Our target is a bacterial phosphoribosyl-AMP cyclohydrolase, an enzyme of histidine biosynthesis. The site is a patch of beta strands flanked by loops and a piece of helix, and the binder is a nanobody of 113 residues.

Here is the target: MIQLDFAKSKDGLLPAIVQDYLSGDVLMLAYINQESWEKTLQTGKAHFWSRSRHMLWLKGETSGHVQLIREVLVDCDQDTVVFKVDQLGGAACHKGYGSCFYRRVTDDSLTIIGEKVFDPSAVYGKK

And here is the starting design: DVQLVESGGGLVQPGGSLRLSCAASESIKNPLSEAWYRQGPGEQRELVAVIHVKGGTHYADSVKGRFTISRDNAKNMVYLLMSNLRPEDTAVYYCNRDINIPWGQGTQVTVSS

Computed backbone of the complex, before any changes:
């Protein structure tokens, strides 16, 4: 199993960029530790470490819309990875967009550049 | 240069079965996963099934329970066994075995009542 340099980070976390395998779109960024790294490689499904909940996180576990690993790239220092995935359900973002990066900076404002794939209130209820 | 050749498609009645094969012209270094995709008329290419290097599999909801992806490492082959075929399964089927290998021509599956 390829080892990453987790010791380089004070909290043992490294960034993982998630990219759509077919389109090349950047979908999200999240963090991994040794456990989530091993689970990802063992299962072929993207796992992360939730900084806010301090627990392992299988992306899409509740919805069934997991991120299936098609390729993994490691940077030159072995402290950042790219997960190239097939995003089941078409939306990486809990706001219903295909990518978490659905807003473009234009001067002093944010412009939405994506379309919702699903309505979050219909999936997660009212918030 | 590794080339992918899909085969095993054809015309079949609803409820029928087909087995698709994906051959590579050379040995492929241990990819993390291999997959089948399909593209219907006027549609975008969509995922059908994935097989992970550790043997785990995943299927699109529309084919779950009807299709089976498998791998034969000795023959350097990936297969898609399709059963209980429906008209909506009509598409060109493509395999993908490594990101750096160009798409093959695919194999046409036509399900017609």
């Amino acid at each position: 199993m390829i080892q990453l340099d987790f010791a380089k980070s004070k909290d043992g976390l490294l960034p993982a960029i998630v990219q759509d395998y077919l389109s090349g779109d950047v979908l999200m960024l999240a963090y991994i530790n040794q456990e989530s790294w091993e689970k990802t490689l063992q299962t072929g499904k993207a796992h992360f470490w939730s900084r806010s909940r301090h627990m392992l996180w299988l992306k899409g576990e509740t919805s069934g819309h997991v991120q299936l690993i098609r390729e993994v790239l490691v940077d030159c220092d072995q402290d950042t990875v790219v997960f190239k995935v097939d995003q089941l359900g078409g939306a990486a973002c809990h706001k219903g967009y295909g990518s978490c990066f659905y807003r473009r900076v234009t001067d002093d404002s944010l412009t939405i550049i994506g379309e919702k794939v699903f309505d979050p209130s219909a999936v997660y209820g009212k918030k | 240069d590794v080339q992918l050749v899909e085969s095993g498609g054809g015309l079949v009645q609803p409820g029928g079965s087909l087995r698709l094969s994906c051959a590579a012209s050379e040995s492929i270094k241990n990819p993390l996963s291999e997959a089948w995709y399909r593209q219907g008329p006027g549609e975008q290419r969509e995922l059908v099934a994935v097989i992970h290097v550790k043997g785990g599999t995943h299927y699109a909801d529309s084919v779950k329970g009807r299709f089976t992806i498998s791998r034969d490492n000795a023959k350097n082959m990936v297969y898609l066994l399709m059963s209980n075929l429906r008209p909506e399964d009509t598409a060109v089927y493509y395999c993908n075995r490594d990101i750096n290998i160009p798409w093959g021509q695919g194999t046409q599956v036509t399900v017609s009542s």

Numbering runs sequentially along each chain and follows no antibody scheme. The target's strands supply L68 through V72, K84 and D86, the helix supplies L41 through T43, and the loops add Y21, L22, G44, K45 and L88. Every structure and effect on binding here is a prediction model's estimate, presumably reasonable but never measured. Each mutant is built on the running best and compared with it.

## Mutant 1: E34→W and A35→Y

We begin in CDR1, where E34 and A35 only graze target R70. With both made aromatic, computed binding goes down sharply. No reliable pose emerges, perhaps because the large rings have no room so close to the target's strand.

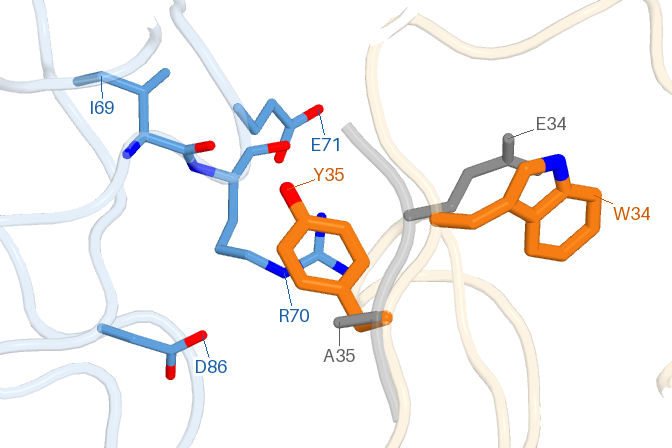
E34→W and A35→Y are laid onto the earlier pose, with old side chains gray, new ones orange, and target I69, R70, E71 and D86 blue. Only one of the repeated predictions is pictured each time, with dashes for its possible hydrogen bonds; the text goes by what most predictions agree on, which may be fewer bonds.

## Mutant 2: K54→D

Next comes a charge reversal at K54, a CDR2 residue that brushes target L41 and Q42. The mutant comes out behind in the prediction. The aspartate finds no lasting partner and the pose shifts: binder L32 leaves target E71 and V72 for T43 and G44, and binder S33 loses its hydrogen bond to the backbone of target I69. The lysine may help position the binder despite its light contact.

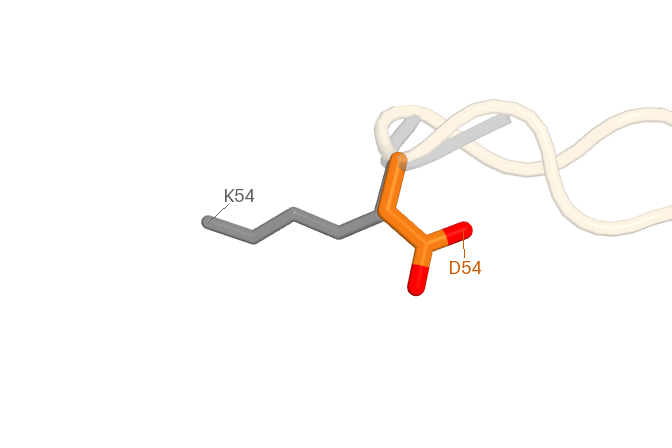
K54→D is shown with the old binder laid onto the new pose and no target residue close enough to draw.

## Mutant 3: V50→I and N96→R

V50 in CDR2 rests on target L68 and R70, while N96 in CDR3 hydrogen-bonds to target Y21 and R70. When both grow, computed binding goes down. The isoleucine also reaches target D86, but the arginine loses the side-chain bond to R70, and binder I99 loses its backbone bond to Y21. Putting a positive charge beside R70 is a plausible cause, though either mutation could contribute.

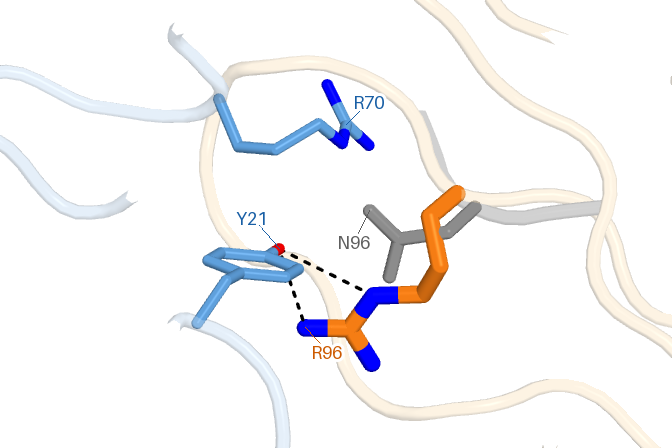
N96→R appears with target Y21 and R70.

## Mutant 4: S33→E and I99→L

S33 in CDR1 hydrogen-bonds to target R70 and the backbone of I69. I99 in CDR3 lies against target Y21, E71 and K84, with a backbone bond to Y21. This pair comes out far behind in the prediction. There is no dependable pose to inspect, but glutamate may be too long for the serine's place.

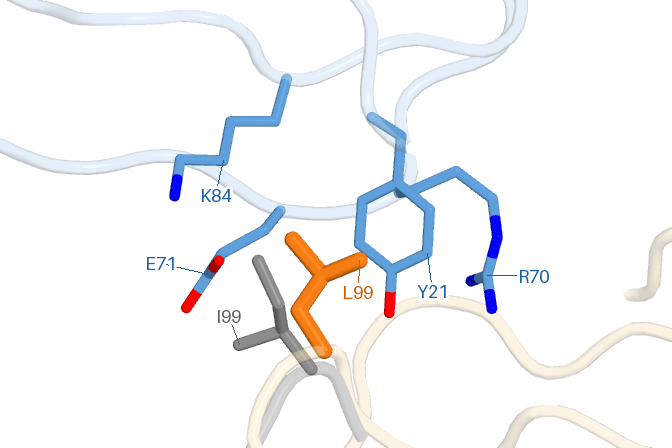
I99→L is laid onto the earlier pose beside target Y21, R70, E71 and K84.

## Mutant 5: S33→E and D98→S

The same replacement of the strand-bonding serine now accompanies a mutation at D98, a CDR3 residue that skims target Y21. Computed binding goes down steeply, and the binder cannot be placed with confidence. Suspicion falls on the glutamate shared with the previous mutant, although neither isolates it.

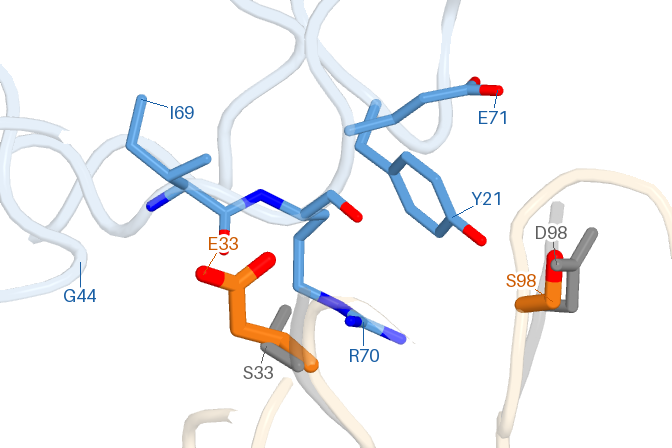
S33→E and D98→S are laid onto the earlier pose with target Y21, G44, I69, R70 and E71.

## Mutant 6: E34→S and N96→Y

Here E34, at the fringe of target R70, shrinks, and N96, bonded to target Y21 and R70, becomes aromatic. In the prediction, the mutant comes out far behind. Its pose is uncertain, and my guess is that tyrosine cannot reproduce the compact asparagine's hydrogen bonds.

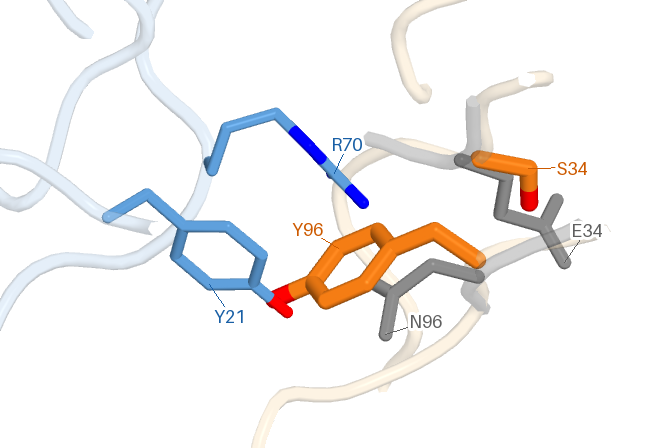
E34→S and N96→Y are laid onto the earlier pose near target Y21 and R70.

## Mutant 7: H52→F and H58→Q

Both histidines sit in CDR2. H52 hydrogen-bonds to the target backbone at L41 and G44 and touches T43 and G44, while H58 leans on target L68 and L88. Computed binding goes up, and both mutations enter the running best.

The phenylalanine gives up those bonds and lies against G44 and L68, and the glutamine keeps its predecessor's contacts. Binder I99 loses its backbone bond to target Y21. Covering the nonpolar L68 with a nonpolar ring may outweigh the lost bonds, but we cannot divide the credit between the mutations.

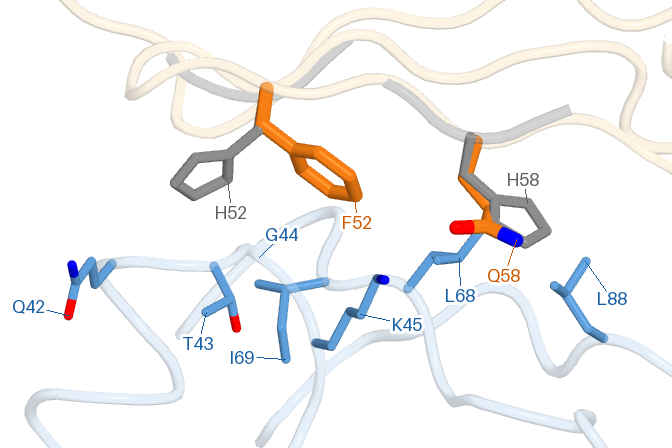
H52→F and H58→Q appear with target Q42 through K45, L68, I69 and L88.

## Mutant 8: S33→N

Now S33, the partner of target I69 and R70, changes alone. Computed binding goes down a long way, with no trustworthy pose. Asparagine is also a capable hydrogen bonder, so polarity is apparently not enough. Together with the glutamate mutants, this suggests that the position needs serine's small size.

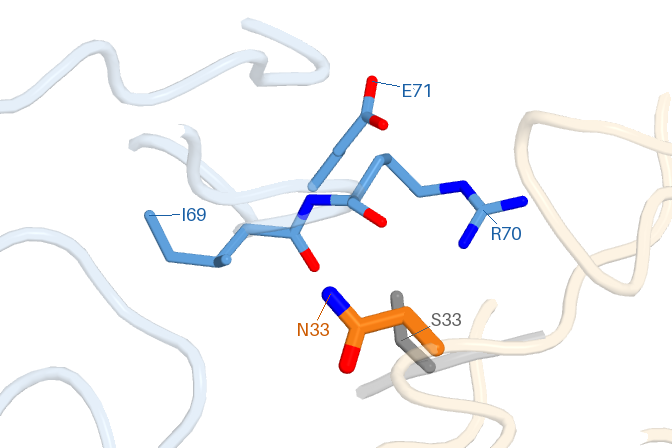
S33→N is laid onto the earlier pose against target I69, R70 and E71.

## Mutant 9: L32→E and Y59→N

L32 in CDR1 sits against target E71 and V72, and Y59 in CDR2 just reaches target L88. The prediction puts this mutant far behind, and its placement is unresolved. An acid beside E71 could cause repulsion while sacrificing nonpolar contact with V72, though the asparagine's share is unknown.

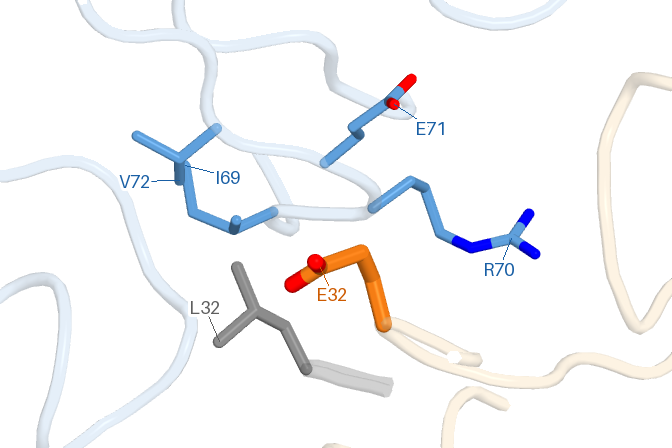
L32→E is shown with target I69 through V72.

## Mutant 10: L32→R and N96→Q

This time the leucine on target E71 and V72 becomes positively charged, and the amide bonded to target Y21 and R70 lengthens by a carbon. Down goes computed binding, by a wide margin, leaving no convincing pose. Position 32 may dislike either charge, position 96 may need an exact reach, or both.

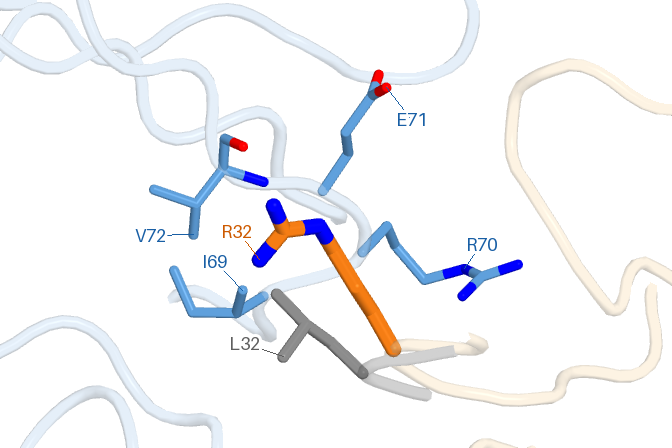
L32→R is laid onto the earlier pose alongside target I69 through V72.

## Mutant 11: K29→S and I99→R

K29 in CDR1 has no regular contact with the target, while I99 touches target Y21 and E71. This mutant comes out ahead in the prediction and becomes the running best. The arginine keeps those contacts and adds a salt bridge to E71, despite the like charge of target K84 nearby. That pairing is a tempting explanation, since S29 stays out of contact, but the mutations are not tested separately.

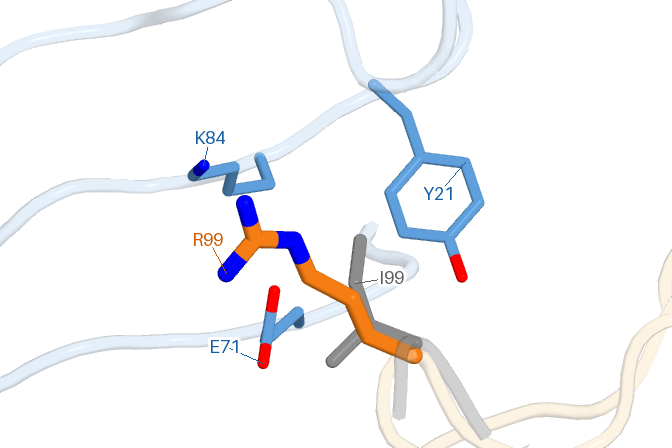
I99→R appears with target Y21, E71 and K84.

## Mutant 12: L32→I and V50→S

In the running best, L32 touches target V72, and V50 covers target L68 and R70. With these mutations, computed binding goes down. The isoleucine contacts target E71 as well as V72, but the serine hardly reaches L68. Binder F52 also slips off L68 toward target L41 and T43, and binder Q58 loses a hydrogen bond to target K45. Uncovering L68 seems the likeliest cost.

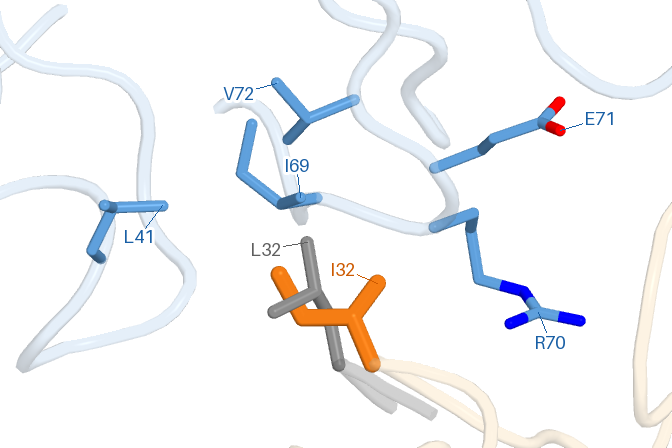
L32→I is shown with target L41 and I69 through V72.

## Mutant 13: Y59→S

Y59, with its glancing contact on target L88, now changes alone. Computed binding goes up, so the serine joins the running best. It makes no persistent contact with the target, and the contacts do not explain the gain. Since the ring is dispensable, L32→E looks the more likely problem in mutant 9.

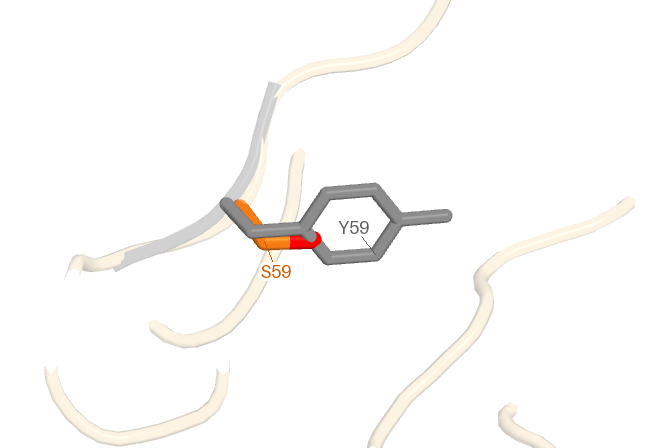
Y59→S is shown with no target residue near enough to draw.

## Mutant 14: F52→L and R99→F

F52 lies on target G44 and L68. R99 touches target Y21 and E71, now with a backbone bond to Y21 and without the salt bridge. The mutant comes out far behind in the prediction, with no settled pose. Losing the flat ring at 52 could matter, as could losing the positive charge near E71.

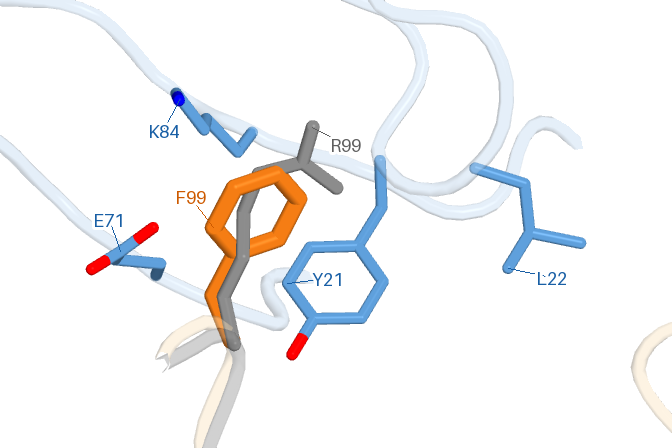
R99→F is laid onto the earlier pose among target Y21, L22, E71 and K84.

## Mutant 15: L32→I and F52→Y

The leucine on target V72 changes its branching, and the ring on target G44 and L68 acquires a hydroxyl. Computed binding goes down heavily. The isoleucine touches target I69 and V72. The tyrosine hydrogen-bonds to the G44 backbone but leaves L68, and binder K54 loses contact with target Q42. A polar bond may be a poor trade for covering L68, although the isoleucine, shared with mutant 12, is also suspect.

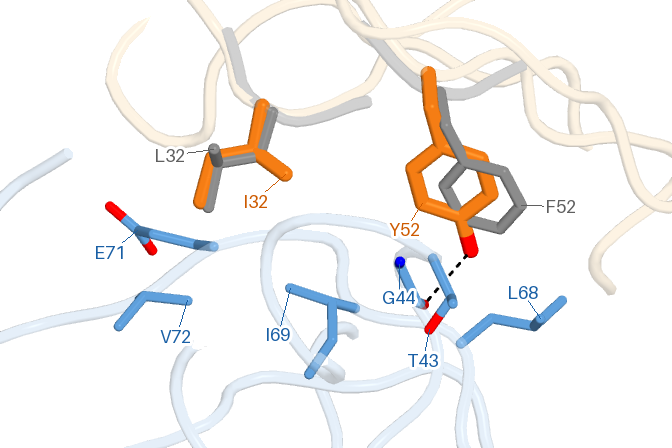
L32→I and F52→Y appear with target T43, G44, L68, I69, E71 and V72.

## Mutant 16: K54→L

K54, resting against target Q42, becomes nonpolar. In the prediction, this comes out behind. Leucine still touches Q42, and binder S33 even gains contact with target R70, so the contacts offer no clear explanation. Both leucine and aspartate remove the positive charge, which may be what counts here.

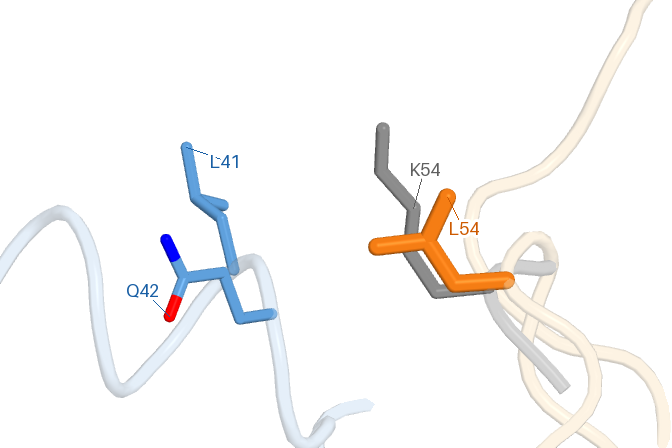
K54→L is shown beside target L41 and Q42.

## Mutant 17: F52→M and N96→S

The ring on target G44 and L68 becomes a flexible chain, and the asparagine bonded to target Y21 and R70 shortens. Computed binding goes down. Methionine keeps G44 but misses L68, serine keeps the hydrogen bonds but no longer nestles against Y21, and binder K54 leaves target Q42. Looser packing at either mutated position could be responsible.

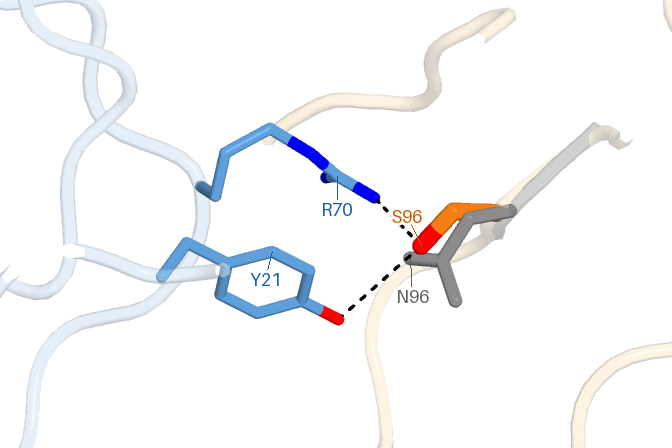
N96→S appears with target Y21 and R70.

## What this target wants

The overall best is mutant 13, which carries K29→S, H52→F, H58→Q, Y59→S and I99→R. It comes out far ahead of the start in the prediction, with a confidently modelled interface.

Here is its sequence: DVQLVESGGGLVQPGGSLRLSCAASESISNPLSEAWYRQGPGEQRELVAVIFVKGGTQSADSVKGRFTISRDNAKNMVYLLMSNLRPEDTAVYYCNRDRNIPWGQGTQVTVSS

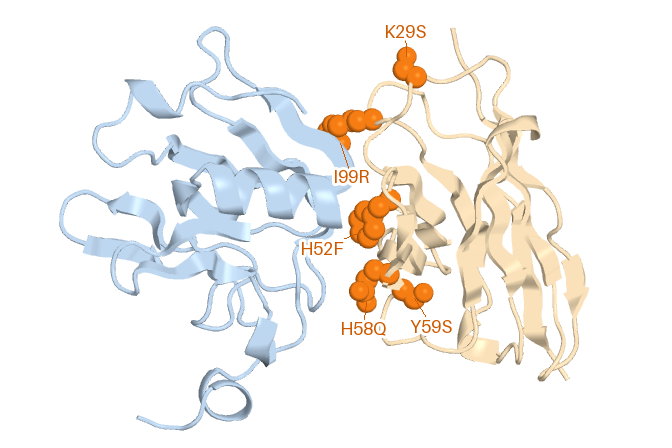
The whole final complex has the target in pale blue, the binder in pale orange, and side chains that differ from the start as orange spheres.

The predictions favor compact polar residues around target R70: serine at binder position 33, which also bonds to the target's I69 backbone, and asparagine at 96, which also engages target Y21. The framework contributes too, though it goes untested. Binder Y37 hydrogen-bonds to target R70 and D86, binder L47 touches D86, and binder Y37 and W103 rest on target L22.

Around that polar center, the predictions favor nonpolar cover, with leucine at 32 on target V72, and valine at 50 and phenylalanine at 52 on target L68, alongside glutamine at 58. At the edges they favor lysine at 54, serine at 59, and arginine at 99 near target E71. Only positions 33, 54 and 59 are mutated alone, so the other preferences are inferred from pairs.

They argue against enlarging 33, crowding 34 and 35 with rings, charging 32, resizing 96, or uncovering target L68, even in exchange for a new hydrogen bond.